Interviewer: This site mixes greasy helical side chains with many acidic groups and a few basic ones, so a binder must cover the former without stranding charges away from water. The target is a WIYLD domain-containing protein from flowering plants (Mesangiospermae), possibly just one domain, and the binder is a nanobody. Numbering is sequential along each chain.

Target: MIHKITESAMTPNPRVGNAFKAMRALGISEQTVRPVLKKLLKLYDKNWELIEEENYRVLADAIFDNSEDKVGSNCFQ

Starting nanobody: QVQLVESGGGSVQAGGSLRLSCAASGSLSGIAALGWFRQAPGKEREGVAALNRLTDRTYYADSVKGRFTVSLDNAKNTVYLQMNSLKPEDTALYYCAALRVFSSRRFREDDVAYWGQGTQVTVSA

Co-folded model of the target and the binder:
């Protein structure tokens, strides 16, 4: 187990586990999901209902955009 | 329950610049992006630029890339569109939009949850 997430240890929540499970079904690792989910929860003021809607649609879309962010946010934006 | 109010539209000559502002009131909870659409006379409304609120990435239509810049002031809940090197083709009614869903592959009118009233930009030759 090579990835310890200290902030997740502060607030254990079965909704976090459910989000990881949903993303794993799409082939997305927990390591990829954690930072995006953390930002999403801050953005949505911890409104889990919005994150869970349409089988975590907002989370999945955010992950795809975030994985391109280091390329697309380069130098010319 | 988000209200969007655009301002900053007007008339300029080609090569000029304008800055549009869009003040958002209410909670932006559930809004993945803030952005701009435009509708030229006799044309369909098209996406212009958007800022992903989660990733801070910006996206631009090919026709405006390099000339327009979208930005967000979180303290004021205000999104801006800086428009430089304006062309007559940029003449349109510009709408602020709050998108419930947004990605680099999905910037569509159908995903807009809230629209502003629009502000006119006119660029003369």
């Amino acid at each position: 187990m090579i990835h310890k997430i200290t902030e997740s240890a502060m607030t254990p929540n079965p909704r976090v586990g459910n989000a990881f499970k949903a993303m794993r079904a799409l082939g997305i690792s927990e390591q990829t999901v954690r930072p995006v989910l953390k930002k999403l929860l801050k953005l949505y003021d911890k409104n889990w209902e919005l994150i869970e809607e349409e089988n975590y649609r907002v989370l999945a879309d955010a992950i795809f955009d975030n994985s391109e962010d280091k390329v697309g946010s380069n130098c010319f934006q | 329950q988000v209200q969007l109010v655009e301002s900053g539209g007007g008339s300029v000559q080609a090569g000029g610049s304008l800055r549009l502002s869009c003040a958002a009131s209410g909670s932006l909870s559930g809004i993945a992006a803030l952005g701009w659409f435009r509708q030229a006379p006799g044309k369909e409304r098209e996406g212009v630029a958007a800022l992903n609120r989660l990733t801070d990435r910006t996206y631009y239509a090919d026709s405006v890339k390099g000339r327009f810049t979208v930005s967000l002031d979180n303290a004021k809940n205000t999104v801006y569109l800086q428009m430089n090197s304006l062309k007559p083709e940029d003449t349109a009614l510009y709408y602020c939009a709050a998108l419930r869903v947004f990605s680099s592959r999905r910037f569509r009118e159908d995903d807009v949850a809230y629209w502003g009233q629009g502000t006119q930009v006119t660029v003369s030759a």

Designer: Nothing here is measured in a lab: structures and outcomes alike are computed. Each variant is built on, and compared with, the incumbent, the best design so far.

Interviewer: What does R57→K in the binder's CDR2 do to binding?

Designer: Nothing, by prediction. The substitution keeps the positive charge, and neither version has a reliable placement on the target. The start remains the incumbent.

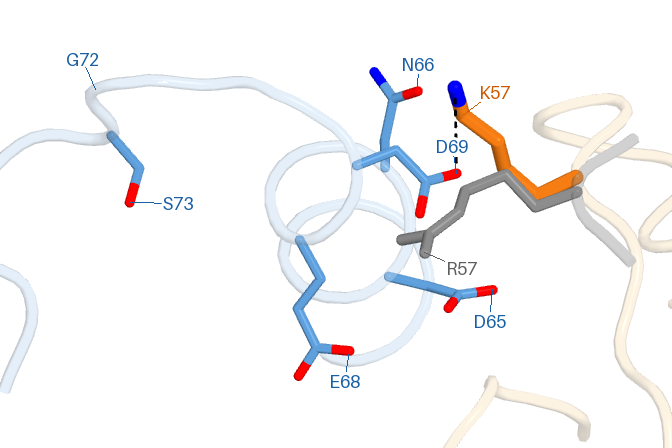
R57→K near target D65, N66, E68 and D69, with the old side chain gray, the new one orange and target residues blue. Dashes in these pictures mark polar contacts in a single prediction; a bond that most other predictions lack is treated as absent in the text.

Interviewer: With A32→I in CDR1 and L54→F in CDR2, does the variant retain, exceed or fall short of the incumbent's binding?

Designer: It is predicted to fall short. Both add hydrophobic bulk, but the placement stays uncertain, so contacts cannot explain the drop.

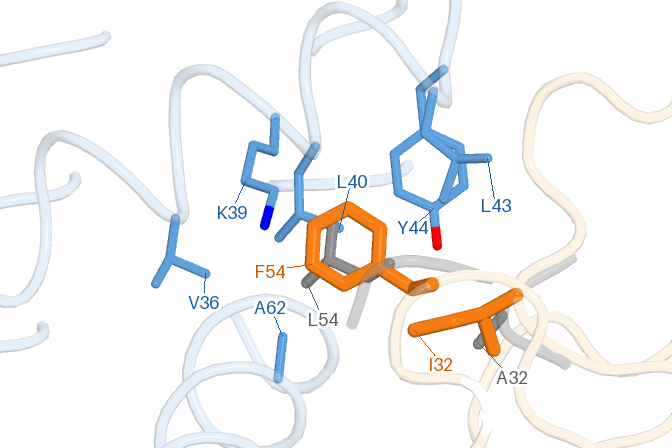
A32→I and L54→F near target K39, L40, L43 and Y44.

Interviewer: Were the binder to carry R53→Y and Y59→R in CDR2, how would it fare?

Designer: Worse, in the model. A charge and an aromatic ring trade places, again without a dependable interface to interpret. Both are dropped.

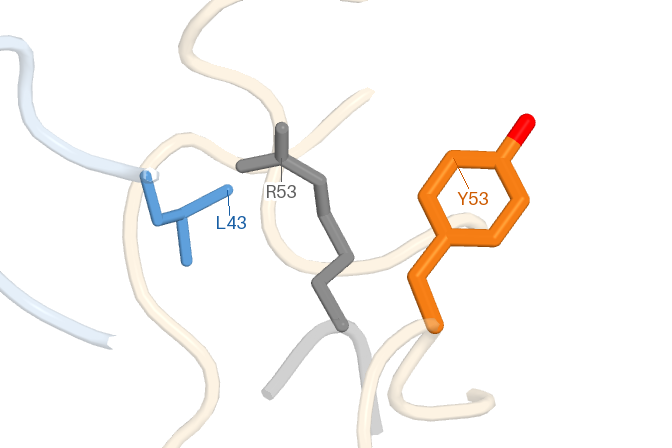
R53→Y beside target L43.

Interviewer: Can I order T55→L in CDR2 without worrying about losing binding?

Designer: Yes, binding is expected to improve. The nanobody now takes a definite position, with leucine against target D65 and N66, perhaps helped by the extra nonpolar surface. This becomes the incumbent.

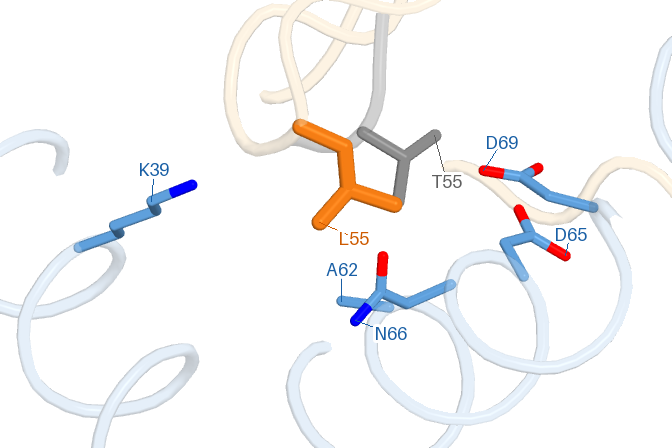
T55→L near target A62, D65 and N66.

Interviewer: Sum up S29→Y in CDR1 with R106→W in CDR3.

Designer: A predicted decline. Binder S29 grazes target L43, Y44 and D45, while R106 sits near the like charge of target R57. Removing that repulsion sounds helpful, but with both large rings present, the placement becomes uncertain.

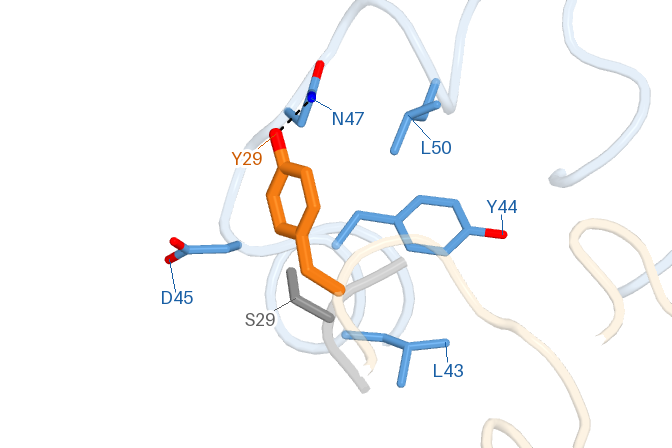
S29→Y near target L43, Y44 and D45.

Interviewer: Does Y59→R with S103→E in CDR3 match, beat or trail the incumbent?

Designer: It trails far behind in predicted binding, with no settled arrangement. Y59 rests on target N74 and F76, and S103 on target D61. Glutamate might repel that aspartate, though losing the ring could matter too.

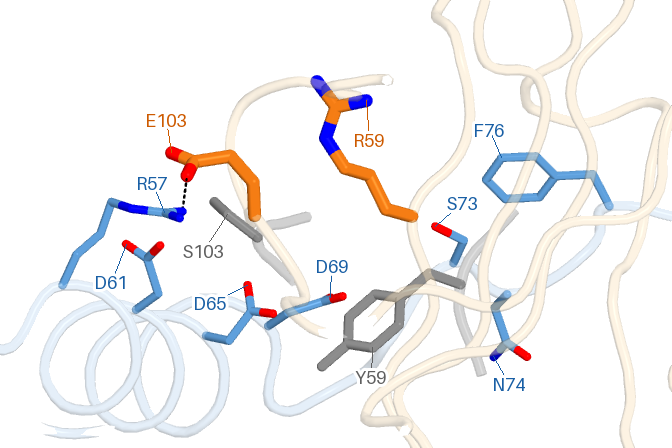
Y59→R and S103→E near target D61, N74 and F76.

Interviewer: How would S29→Y fare alongside S104→T in CDR3?

Designer: Far worse, the prediction says, and the interface loses definition. S104 hydrogen-bonds to target D65 and, backbone to backbone, to Q77. Threonine could disturb that, or tyrosine could crowd the edge near target Y44. Neither is tested alone on this incumbent.

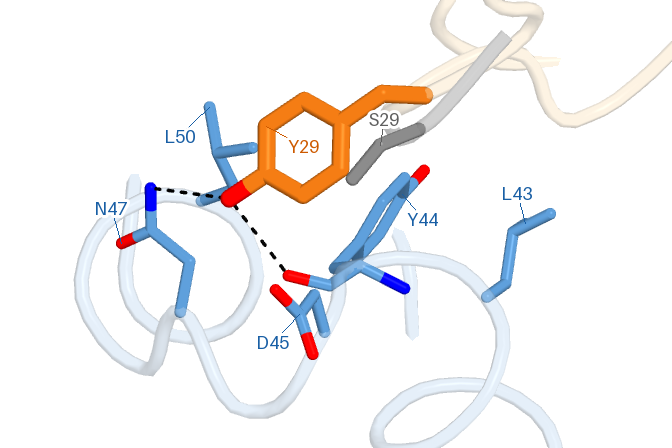
S29→Y beside target Y44, D45 and N47.

Interviewer: Is L54→I safe to order?

Designer: Yes, predicted binding improves greatly. Leucine lies against target K39, L40 and L43; isoleucine lies against L40 and A62. Binder S29 and A32 gain hydrogen bonds to target Y44, while binder G30 loses its backbone bond to L43, and R105 its salt bridge to D61 and contact with F64. Branching closer to the backbone may seat the loop better in this hydrophobic patch. It is the new incumbent.

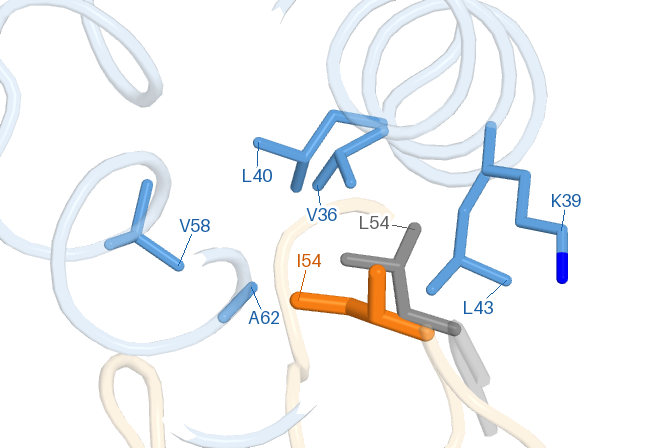
L54→I among target K39, L40, L43 and A62.

Interviewer: Your brief verdict on L55→T with S103→G?

Designer: A predicted improvement, and both carry forward. The restored threonine keeps leucine's neighbors, target D65 and N66, adds A62 and hydrogen-bonds to D65. Glycine only brushes target D61, where serine rested.

The nanobody also shifts. Its I54 backbone and D56 engage target K39, and its R57 leans on D65. Hydrogen bonds from binder R57 to N66, R100 to Y44 and S104 to D65 disappear. Since leucine beats threonine in the starting context, I cannot credit either substitution alone.

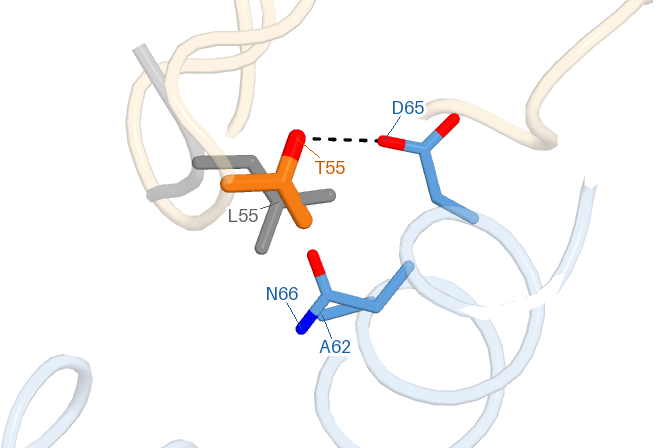
L55→T near target A62, D65 and N66.

Interviewer: Does I54→M with D111→Y in CDR3 hold, raise or lower binding?

Designer: It lowers predicted binding sharply, leaving no trustworthy placement. I54 sits against target L40 and A62, whereas D111 only skims target R57. Flexible methionine may fit poorly, but the tyrosine could also be responsible.

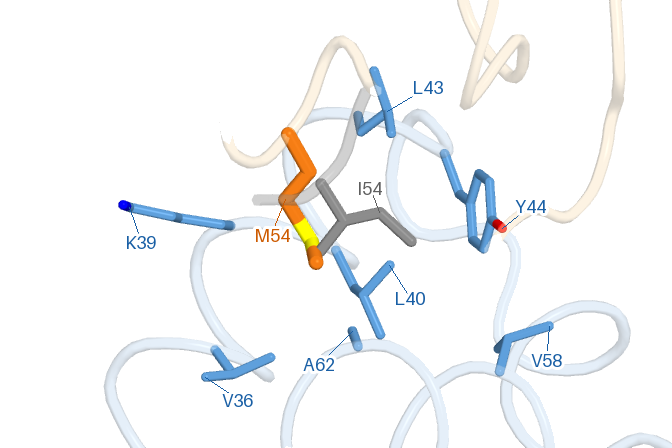
I54→M among target V36, L40, V58 and A62.

Interviewer: Suppose the binder carried T55→P?

Designer: It is expected to do far worse, and its position becomes unclear. Proline lacks the hydroxyl that can bond to target D65, and it constrains the backbone, which may distort CDR2.

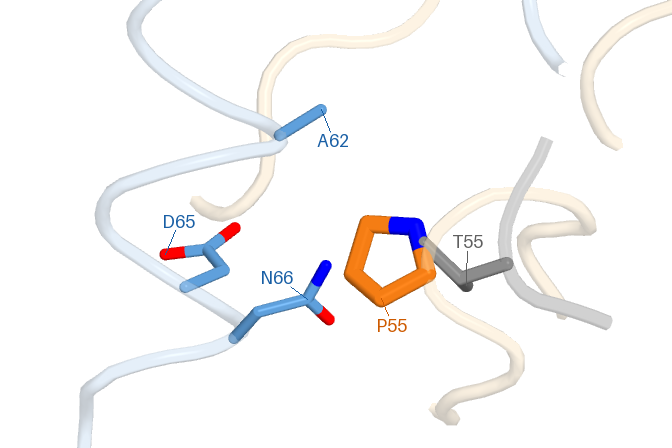
T55→P beside target A62, D65 and N66.

Interviewer: Could I order T55→H without risking binding?

Designer: No, modelled binding drops steeply. Histidine keeps contact with target N66 but loses A62 and D65. Binder A32, R57 and R100 also lose contacts with target Y44, D65 and E54, respectively. Leucine is accommodated here earlier, so ring shape may matter more than size alone.

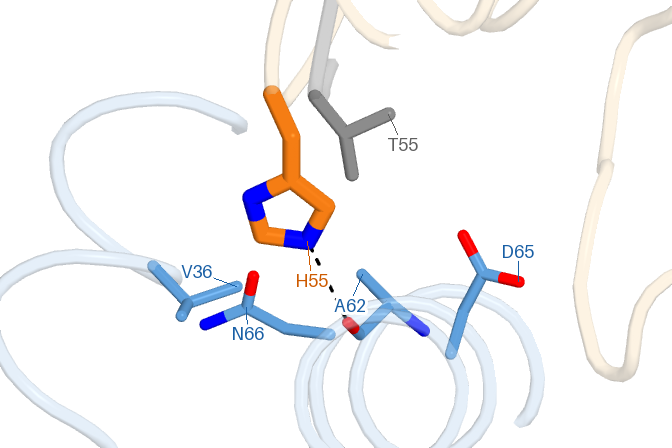
T55→H near target V36, A62, D65 and N66.

Interviewer: Briefly, what follows from G30→D in CDR1?

Designer: A large predicted decline. Aspartate, like glycine, hardly reaches target Y44 and L50, but binder S29 loses its hydrogen bonds to Y44 and D45, and A32 its bond to Y44. A charge beside these nonpolar groups may unsettle the loop.

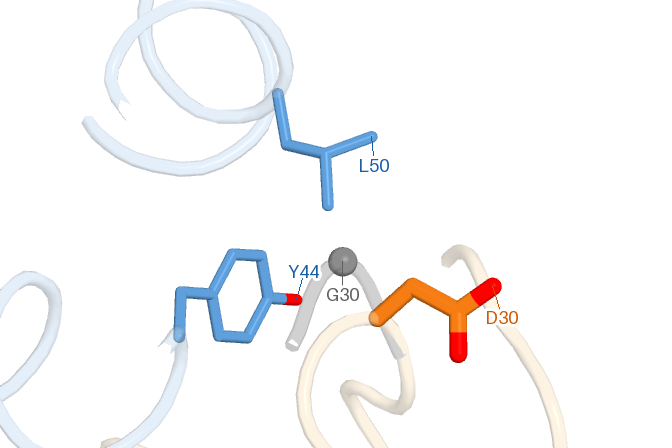
G30→D beside target Y44 and L50.

Interviewer: Does G30→P with R100→K in CDR3 keep, surpass or fall below the incumbent's binding?

Designer: It roughly keeps it, by prediction, so the incumbent stands. Proline settles against target L50, while lysine gives up arginine's salt bridges to target E53 and E54 and its proximity to target R57. The nanobody moves: its Y59, R105 and F107 meet target C75, while S29 and A32 lose bonds to Y44 and R57 its bridge to D69. Gains and losses may cancel.

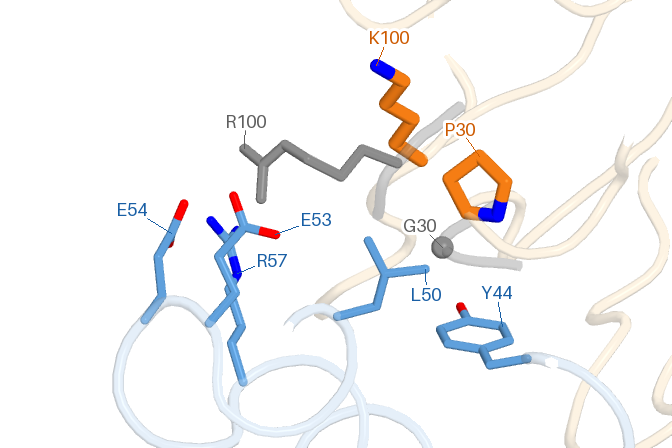
G30→P and R100→K near target Y44, L50, E53 and E54.

Interviewer: How would S104→T fare by itself?

Designer: Likely on par, in the model, and it is not kept. Serine now has no lasting target contact. Threonine reaches target F64, but binder R105 loses its contact and salt bridge with E68, which looks like an even trade.

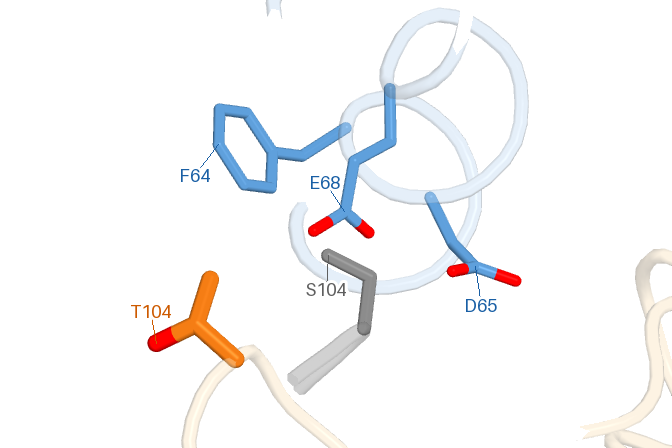
S104→T near target F64, D65 and E68.

Interviewer: Can I order G30→K and expect binding to hold?

Designer: No, it is predicted to fall heavily, with no reliable placement. Both charges now fare badly where glycine skirts target Y44 and L50. Proline is tolerated, albeit with a second substitution, so charge seems a likelier problem than simply having a side chain.

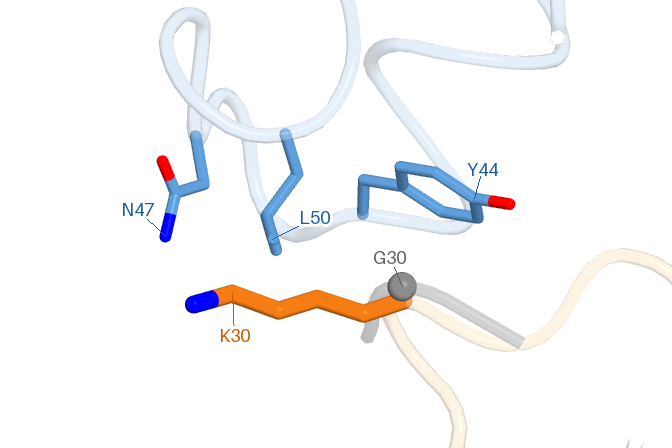
G30→K, laid onto the incumbent's pose, near target Y44, N47 and L50.

Interviewer: What is the effect of S104→K?

Designer: Negligible, by prediction, so serine stays. Unlike serine, lysine lightly touches target E68, S73 and C75. Binder F107 gains contact with target F76, while binder R57 loses its salt bridge to D69, and R100 those to E53 and E54.

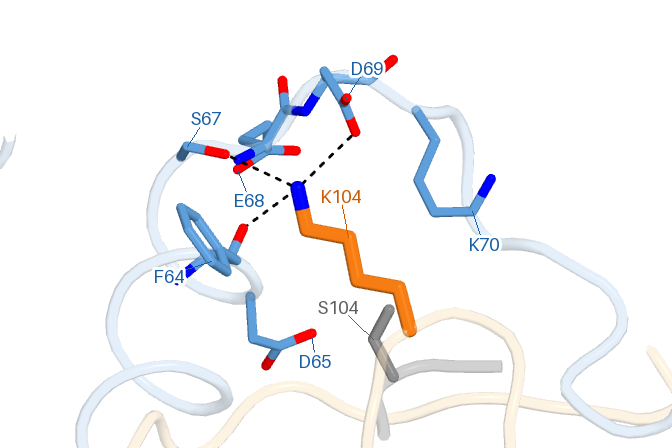
S104→K near target F64, E68 and D69.

Interviewer: Which design is best overall?

Designer: The one differing from the start by L54→I and S103→G, with threonine back at 55. Its predicted binding is far better, and its modelled interface is well defined.

Final nanobody: QVQLVESGGGSVQAGGSLRLSCAASGSLSGIAALGWFRQAPGKEREGVAALNRITDRTYYADSVKGRFTVSLDNAKNTVYLQMNSLKPEDTALYYCAALRVFGSRRFREDDVAYWGQGTQVTVSA

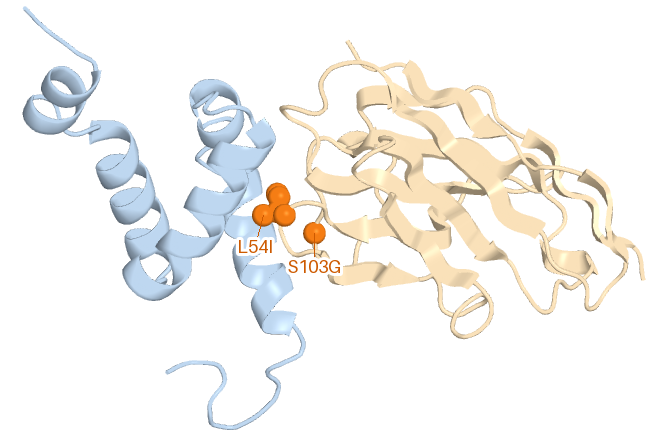
The whole final complex, with the target pale blue, the binder pale orange and side chains that differ from the start as orange spheres.

Interviewer: So what does this target want from a binder?

Designer: The predictions favor an interface centered on CDR2. Binder position 54 suits a compact, branched hydrophobe against target L40 and A62; isoleucine gives the clearest single gain. At 55, threonine, accompanied by G103, offers packing and a hydrogen bond to target D65, which binder N52 also bonds. Binder R53 covers target L43, and D56 pairs with K39. In CDR1, small residues at 29 and 32 hydrogen-bond to target Y44.

Binder arginines 57, 100 and 105 meet target D69, E53/E54 and E68, respectively, but each bridge can be lost in a variant with similar predicted binding. Position 104 is tolerant in this final context. The predictions argue against either charge at 30 and proline or histidine at 55, and, less firmly because they appear only in pairs, against tyrosine at 29, arginine at 59, and phenylalanine or methionine at 54.